Designing a minibinder against a Pedobacter response regulator

The surface this binder covers, on a response regulator from Pedobacter, consists of one helix, a neighboring loop and the start of another helix. It is oily in the middle, with acidic side chains around the rim. The binder has 92 residues and meets it mainly with its first two helices. All the complexes here are computer models, and the binding outcomes are predicted from them, not measured.

Target sequence: MGKKILAIDDDIDILSIFQLVLEEDGFEVITSQIGISPEALSLMLPDLILLDINIDGFPKSGVDICTEYKMHKAVEHVPVLLVSSEHNLEMLAASCKANGFLSKPFNITELTNKVKEFVSSEIN

Starting binder: DIKSRIERLKRFLSGAFKYFKYVAKEYKEGKLSPEEAKEFLIELLEFISNFSSKNFSKLFEKGEDGDFLVAVLVEKFEALYDAVSKFIERLQ

In silico complex, binder last:
């Protein structure tokens, strides 16, 4: 029914905030506290990925992960938004060919508007 | 089904509280100005209010045990709303 969003962030509170906001707009939100391999992603095929850069306890950054996704034929088409407090976030997003970025801290409107640039919401 | 409605309320309450904590933390760390934090939290209050108006009438259906649990959750929503409102009042 609704579009599927994968959110990758080691902070469980941030994942809960994504669920709070985006589920109210009719999105299905799937969360992970660690990176997801391109192979596993190809079995999920979300409509959008929200990807943190600094994933505590995981050996790859979100920049590395995004680069891997964009080089993998099966998943390169899936849009990726980097979500981070890094001051050079726009440059980092360009470097890994992310489709966009969202700076932390963000408010509800900023999150929903950015997501809707890439996927249609379920309005009902 | 009353169980799925209760679970939705619990998830919303938990997420809203976590968002409140998130904004409060970012403000205390200097990443949000008082004005920005106020704007974020006023938006949260509207979000809570809209959710409440859509969902609370659906919650008071039959079932005495369901009615008690729903009443407890409603009280928690009101408490969260009040706590956020009081935090906003302290922002200068």
């Amino acid at each position: 029914m609704g579009k599927k969003i994968l959110a990758i962030d080691d902070d469980i509170d941030i994942l809960s905030i994504f669920q709070l906001v985006l589920e109210e707009d009719g999105f299905e939100v799937i969360t992970s506290q660690i990176g997801i391999s391109p192979e596993a992603l190809s079995l999920m095929l979300p409509d959008l990925i929200l990807l943190d850069i600094n994933i505590d306890g995981f050996p790859k950054s979100g920049v590395d992960i995004c680069t891997e996704y964009k080089m993998h034929k099966a998943v390169e088409h899936v849009p990726v938004l980097l979500v981070s407090s890094e001051h050079n976030l726009e440059m980092l997003a360009a470097s890994c060919k992310a489709n966009g970025f969202l700076s932390k801290p963000f408010n509800i409107t900023e999150l929903t508007n950015k997501v809707k640039e890439f996927v249609s919401s379920e309005i009902n | 089904d009353i169980k799925s409605r209760i679970e939705r309320l619990k998830r919303f309450l938990s997420g809203a509280f976590k968002y409140f904590k998130y904004v409060a933390k970012e403000y205390k760390e200097g990443k949000l100005s008082p004005e920005e934090a106020k704007e974020f939290l006023i938006e949260l209050l509207e979000f809570i209010s809209n959710f409440s108006s859509k969902n609370f009438s659906k919650l008071f259906e039959k079932g005495e045990d369901g009615d008690f649990l729903v009443a407890v959750l409603v009280e928690k929503f009101e408490a969260l709303y009040d706590a956020v409102s009081k935090f906003i009042e302290r922002l200068q």

On the target, Ile14, Ile17, Leu20, Val21 and Ile108 supply the hydrophobic surface, bordered by Asp13, Glu23 and Glu24. Pro105, Phe106 and Asn107 form the loop. Each step makes mutations in the incumbent, the best binder so far, and is compared with it.

1. R11K, I42N and S57N leave the modelled interaction about as strong as before, so the starting design stays. In the binder's first helix, Lys11 keeps arginine's salt bridge to target Glu23 and also leans on Gln19. Either positive side chain seems to suit this acidic edge. Binder positions 42 and 57 make no lasting contact before or after.

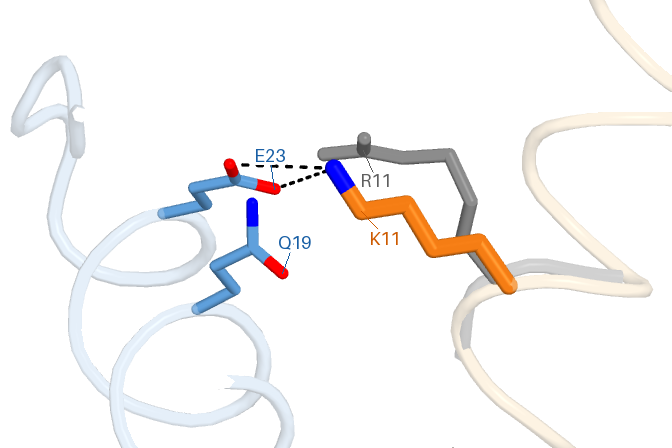
R11K beside target Gln19 and Glu23, with the old side chain gray, the new one orange and target residues blue. These views use one predicted model apiece and draw its polar contacts as dashes; the text goes by what most predictions agree on, which may be fewer bonds.

2. R11D, L32Y and E43D are predicted to destabilize the complex severely. No reliable binding arrangement emerges, so only the old contacts offer clues. Asp11 would present a negative charge to target Glu23, and Tyr32 enlarges a loop residue that rested on target Pro105. Binder Glu43 hydrogen-bonded to the backbone of target Ile108 and Thr109, which the shorter aspartate may not reach.

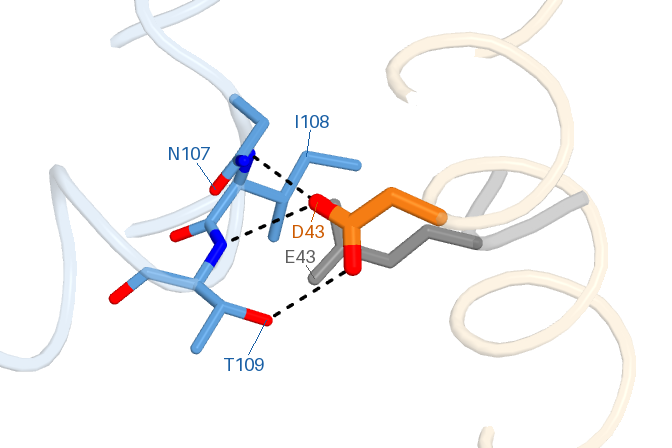
E43D with target Asn107, Ile108 and Thr109.

3. With R11K and F12L, the modelled interaction gets weaker. Binder Lys11 behaves as in step 1, which points toward position 12. There, phenylalanine lay across target Leu20 and Glu24, while leucine reaches only Leu20. The broad ring probably covers this stretch of helix better.

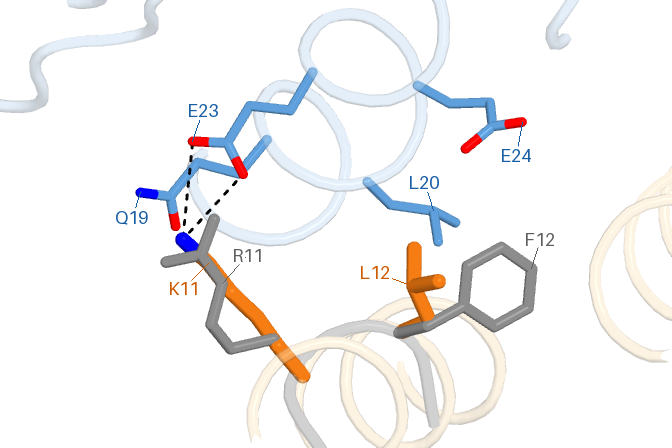
R11K and F12L with target Gln19, Leu20, Glu23 and Glu24.

4. The variant with K18R, Y22N and F40Q is expected to be a much weaker binder. Binder Tyr22 spanned target Ile14, Ile17 and Pro105 and hydrogen-bonded to the Phe106 backbone; asparagine retains only Ile17. In the binder's second helix, Gln40 keeps target Asn107 but loses Pro105 and Phe106. Arg18 preserves the salt bridge to target Asp13 without the hydrogen bond to Ser16. Trading aromatic rings for smaller polar groups is the likeliest cost.

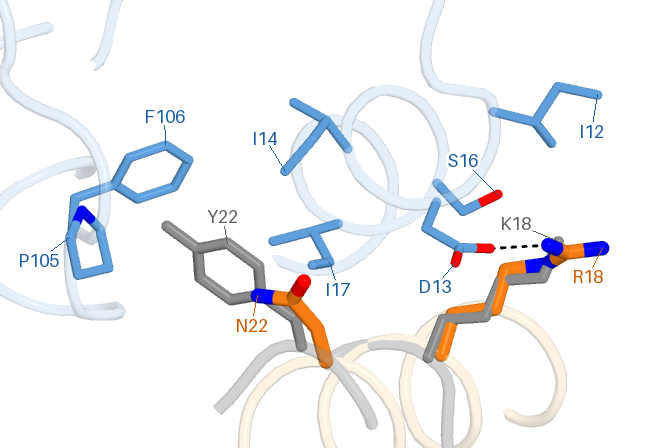
K18R and Y22N with target residues including Asp13, Ser16, Ile17 and Phe106.

5. R8M and L44M make little difference by the score, and the incumbent stands. Met8 gives up the salt bridge to target Glu24, but binder Lys54 forms one instead, which may compensate. Met44, like the leucine before it, only grazes target Ile108.

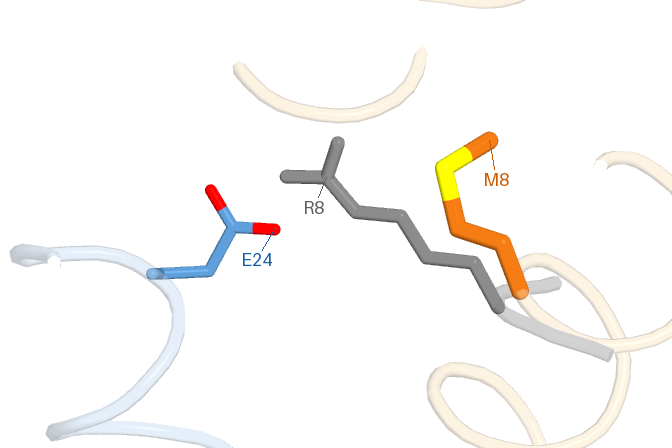
R8M beside target Glu24.

6. F12L, K18R and E43Q together are inferior by the score. Binder Leu12 again misses target Glu24, and Arg18 lets go of target Ser16. Gln43 keeps glutamate's hydrogen bonds but no longer packs against target Ile108. Binder Tyr19 gains a hydrogen bond to the target's Phe106 backbone, apparently too little to offset these scattered losses.

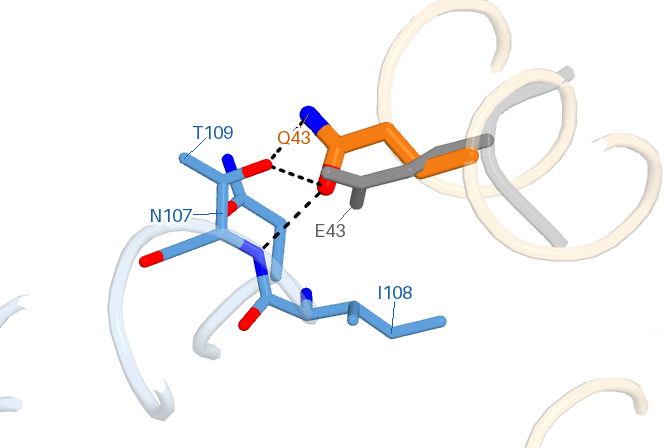
E43Q with target Asn107, Ile108 and Thr109.

7. Y19L and Y22E make the modelled interaction far weaker, and no dependable placement of the binder is found. Binder Tyr19 sat on target Ile17 and Ile108, next to Tyr22. Shrinking one ring and replacing the other with a charge plausibly leaves the hydrophobic center poorly covered.

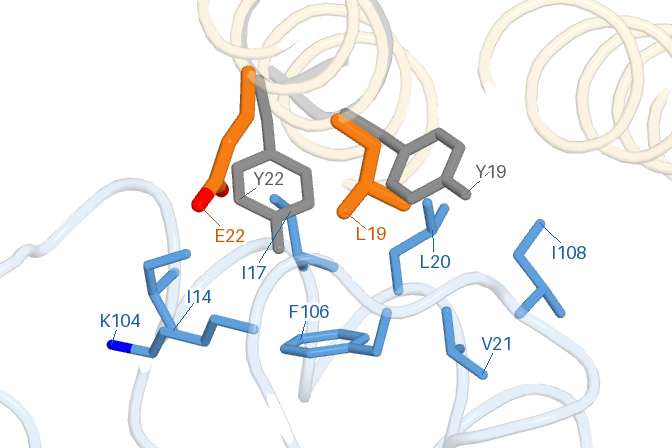
Y22E and Y19L laid onto the earlier design's pose, near target Ile14, Ile17, Phe106 and Ile108.

8. R11F, G15W and F51N are predicted to destabilize the complex greatly. The model cannot settle on an arrangement, so the cause is uncertain. Phe11 cannot form a salt bridge with target Glu23, and Asn51 removes a ring that lay against target Glu24. Tryptophan adds considerable bulk where binder Gly15 just skimmed target Ser16, Ile17 and Leu20.

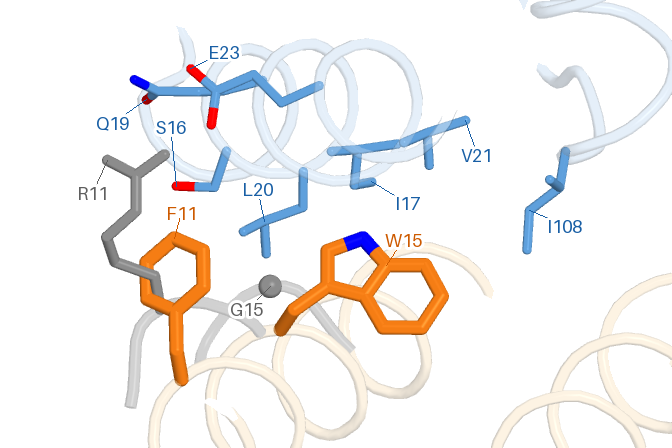
G15W and R11F with target residues including Ser16, Ile17, Leu20 and Glu23.

9. E43R and F47Y give what is expected to be a weaker binder. Arg43 loses the hydrogen bonds to target Ile108 and Thr109. Backbone NH groups at the start of a helix welcome an acceptor such as glutamate, a role arginine's side chain cannot fill. Tyr47 gains a hydrogen bond to the target's Val21 backbone but leaves Leu20, and binder Lys21 loses its salt bridge to target Asp13. New contacts from binder Tyr19 and Leu44 do not appear to make up the difference.

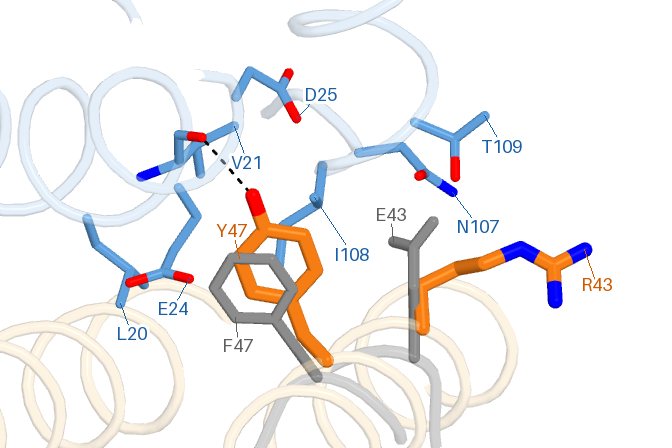
F47Y and E43R with target residues including Leu20, Val21, Ile108 and Thr109.

10. With Y22L and F47I, the modelled interaction gets much weaker. Binder Leu22 holds only target Ile17. Phe47 reached target Leu20, Val21, Glu24 and Ile108, whereas isoleucine touches just Ile108. Contacts from binder Lys21, Glu43 and Phe51 also slip. Both replacements are hydrophobic, which suggests that these sites need the size and shape of a ring as well.

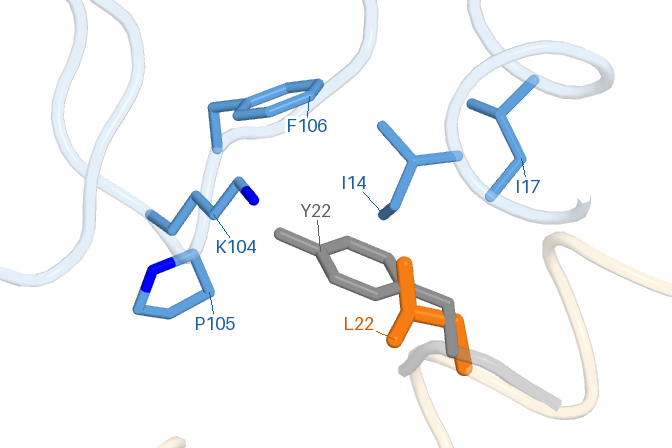
Y22L with target Ile14, Ile17, Lys104, Pro105 and Phe106.

11. Y22D and F40H are far inferior by the score. There is no trustworthy model of the bound state to inspect. The original binder rings both rested on target Pro105, and a short charged aspartate and a more polar histidine are probably poor partners for its nonpolar surface.

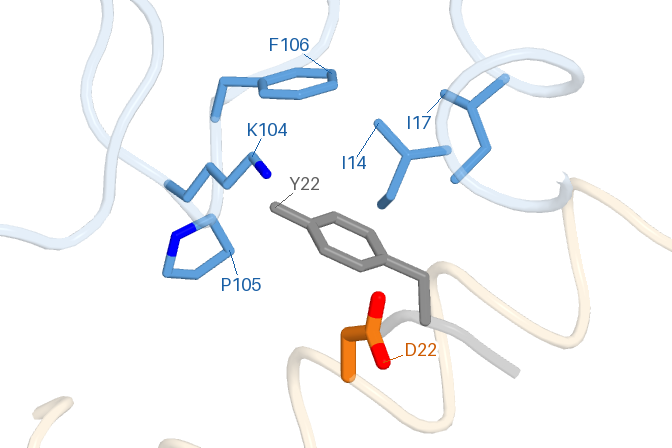
Y22D with target Ile14, Ile17, Lys104, Pro105 and Phe106.

12. F40I and F47L are predicted to destabilize the complex substantially. Binder Leu47 keeps most of phenylalanine's partners, losing target Val21, but Ile40 parts from target Pro105 and Phe106. The hydrogen bond to the Phe106 backbone passes from binder Tyr22 to Tyr19, which also picks up target Leu20. The interface seems to rearrange around the smaller side chains without replacing their coverage.

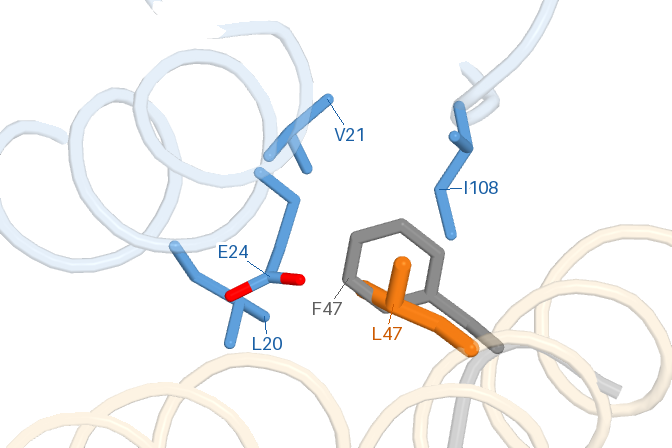
F47L with target Leu20, Val21, Glu24 and Ile108.

13. F12L with F40M is expected to be a far weaker binder. This time binder Leu12 retains both target Leu20 and Glu24. Met40, however, reaches only target Asn107, and binder Glu43 loses its hydrogen bond to the Thr109 backbone. The drop is larger than in the other F12L steps, suggesting that a flexible chain is a poor substitute for the flat ring at position 40.

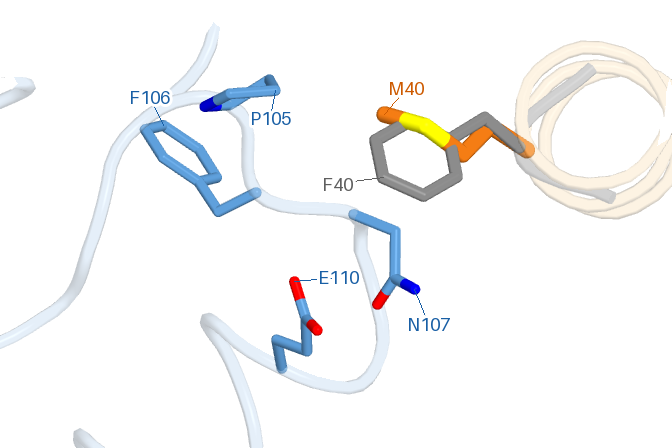
F40M with target Pro105, Phe106, Asn107 and Glu110.

14. With A16S, K21R and L44F, the modelled interaction gets stronger, and all three mutations pass into the new incumbent. Binder Phe44 packs against target Ile108, which leucine and methionine only brushed. Arg21 maintains the salt bridge to target Asp13, while binder Lys18 loses its own. The binder's Ser16, like alanine, scarcely meets target Leu20. Fuller coverage of Ile108 is a plausible explanation, though this step cannot separate the mutations.

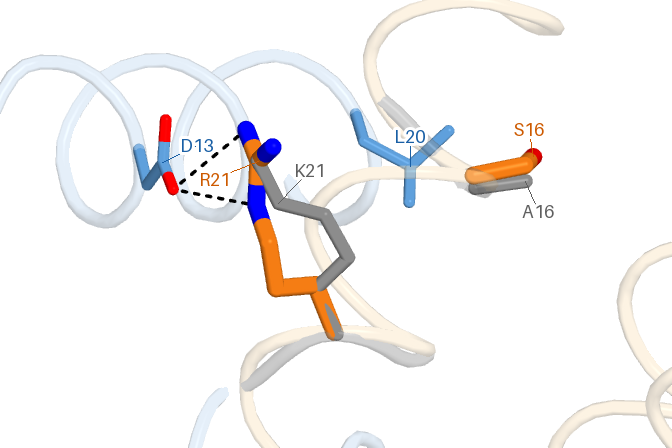
K21R and A16S with target Asp13 and Leu20.

15. K3A and R11K are superior by the score, and both are carried forward. The contacts do not explain the gain. Binder position 3 has no lasting contact with the target, and Lys11 simply preserves the salt bridge to target Glu23. Since R11K also appeared in an unchanged and an inferior variant, it cannot be called helpful on its own.

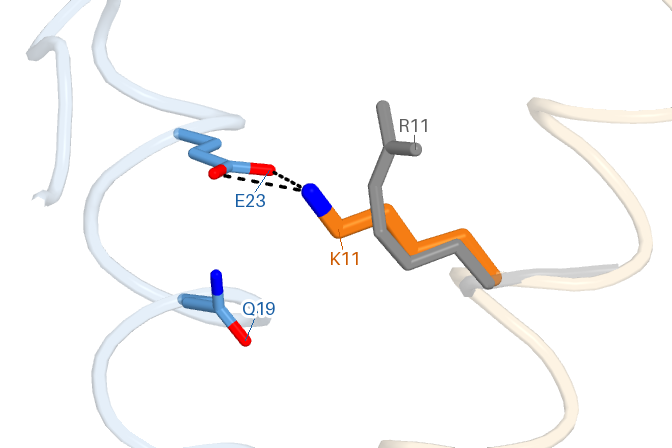
R11K with target Gln19 and Glu23.

16. Y22N, P34K and E43Q are predicted to destabilize the complex heavily. As in step 4, binder Asn22 keeps only target Ile17. Gln43 still hydrogen-bonds to target Thr109, but now loses the backbone bonds there and at Ile108, so it seems a less dependable anchor than glutamate. Binder position 34 stays clear of the target.

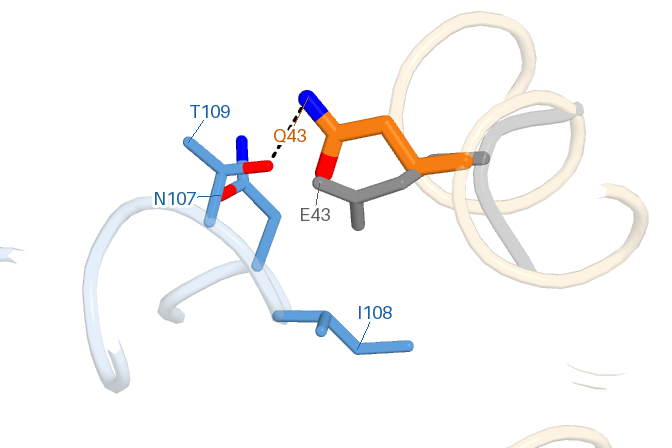
E43Q with target Asn107, Ile108 and Thr109.

17. The combination of K11S, G15W and F51N is expected to be a weaker binder. Ser11 gives up the salt bridge to target Glu23, while Asn51 still touches target Glu24. Trp15 finds room against target Ser16, Gln19, Leu20 and Glu23, and binder Lys31 reaches target Pro105. Tryptophan can therefore fit in the model, but the added contact apparently does not repay the costs of this combination.

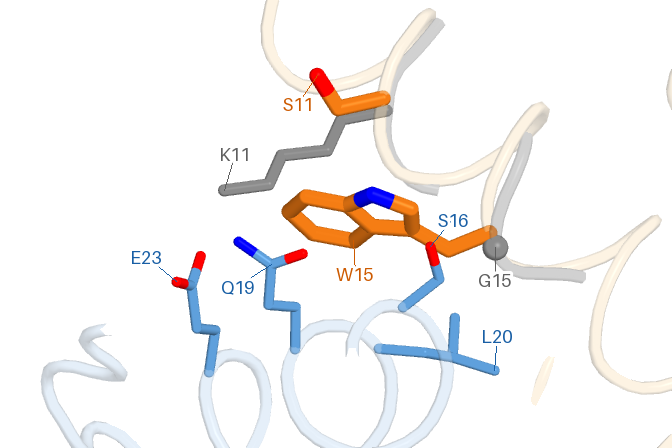
G15W and K11S with target Ser16, Gln19, Leu20 and Glu23.

18. E26M, E43S and F47I leave the modelled interaction far weaker. Binder Met26 rests on target Pro105 as glutamate did. Ser43 loses the hydrogen bonds to target Ile108 and Thr109, probably for lack of reach, and Ile47 again touches only Ile108. As in step 12, binder Tyr19 takes over Tyr22's bond to the target's Phe106 backbone.

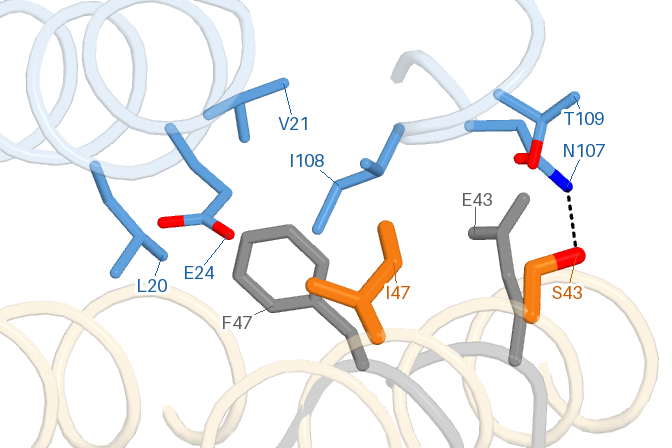
E43S and F47I with target residues including Leu20, Glu24, Ile108 and Thr109.

19. I42N and F44L are inferior by the score, so the incumbent is retained. Back as leucine, binder position 44 hardly reaches target Ile108. Position 42 makes no lasting contact, and I42N was tolerated in step 1. That supports the inference that Phe44 contributed to the gain in step 14.

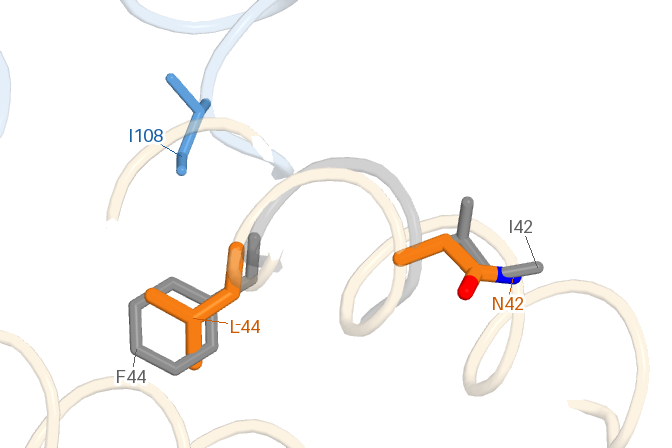
F44L and I42N with target Ile108.

The best design overall comes from step 15 and carries K3A, R11K, A16S, K21R and L44F. It is predicted to bind more strongly than the starting design, with a confidently modelled interface.

Final binder: DIASRIERLKKFLSGSFKYFRYVAKEYKEGKLSPEEAKEFLIEFLEFISNFSSKNFSKLFEKGEDGDFLVAVLVEKFEALYDAVSKFIERLQ

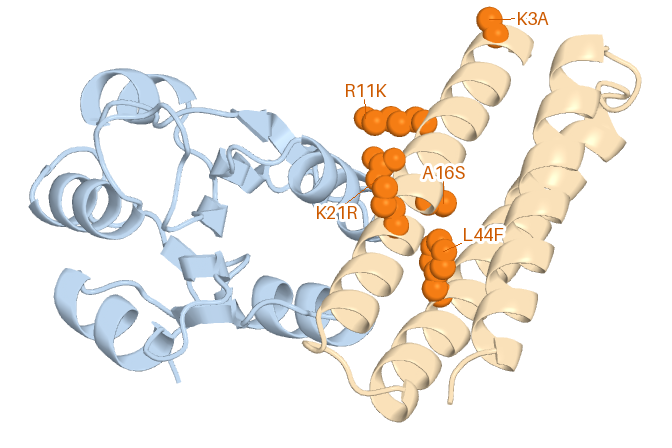
The whole final complex, with the target pale blue, the binder pale orange and side chains that differ from the start as orange spheres.

For this target, the predictions favor broad aromatic coverage. Binder Tyr22 and Phe40 enclose the target's Pro105 loop, Tyr19 covers Ile17 and Ile108, and Phe12 and Phe47 lie over Leu20 and Glu24. Phenylalanine at binder position 44 adds packing on Ile108. The preferred polar anchor is binder Glu43, which accepts hydrogen bonds from target Ile108 and Thr109. Around the rim, positive side chains at binder positions 8, 11 and 21 pair with target Glu24, Glu23 and Asp13, respectively, although position 8 appears replaceable.

The predictions argue against smaller or more polar substitutes for the rings, especially at binder positions 22, 40 and 47, against shortening or reversing the charge of Glu43, and against removing the positive charge at position 11. Because mutations always came in groups, these preferences are inferences, firmest where the same lost contacts repeatedly accompany a weaker prediction.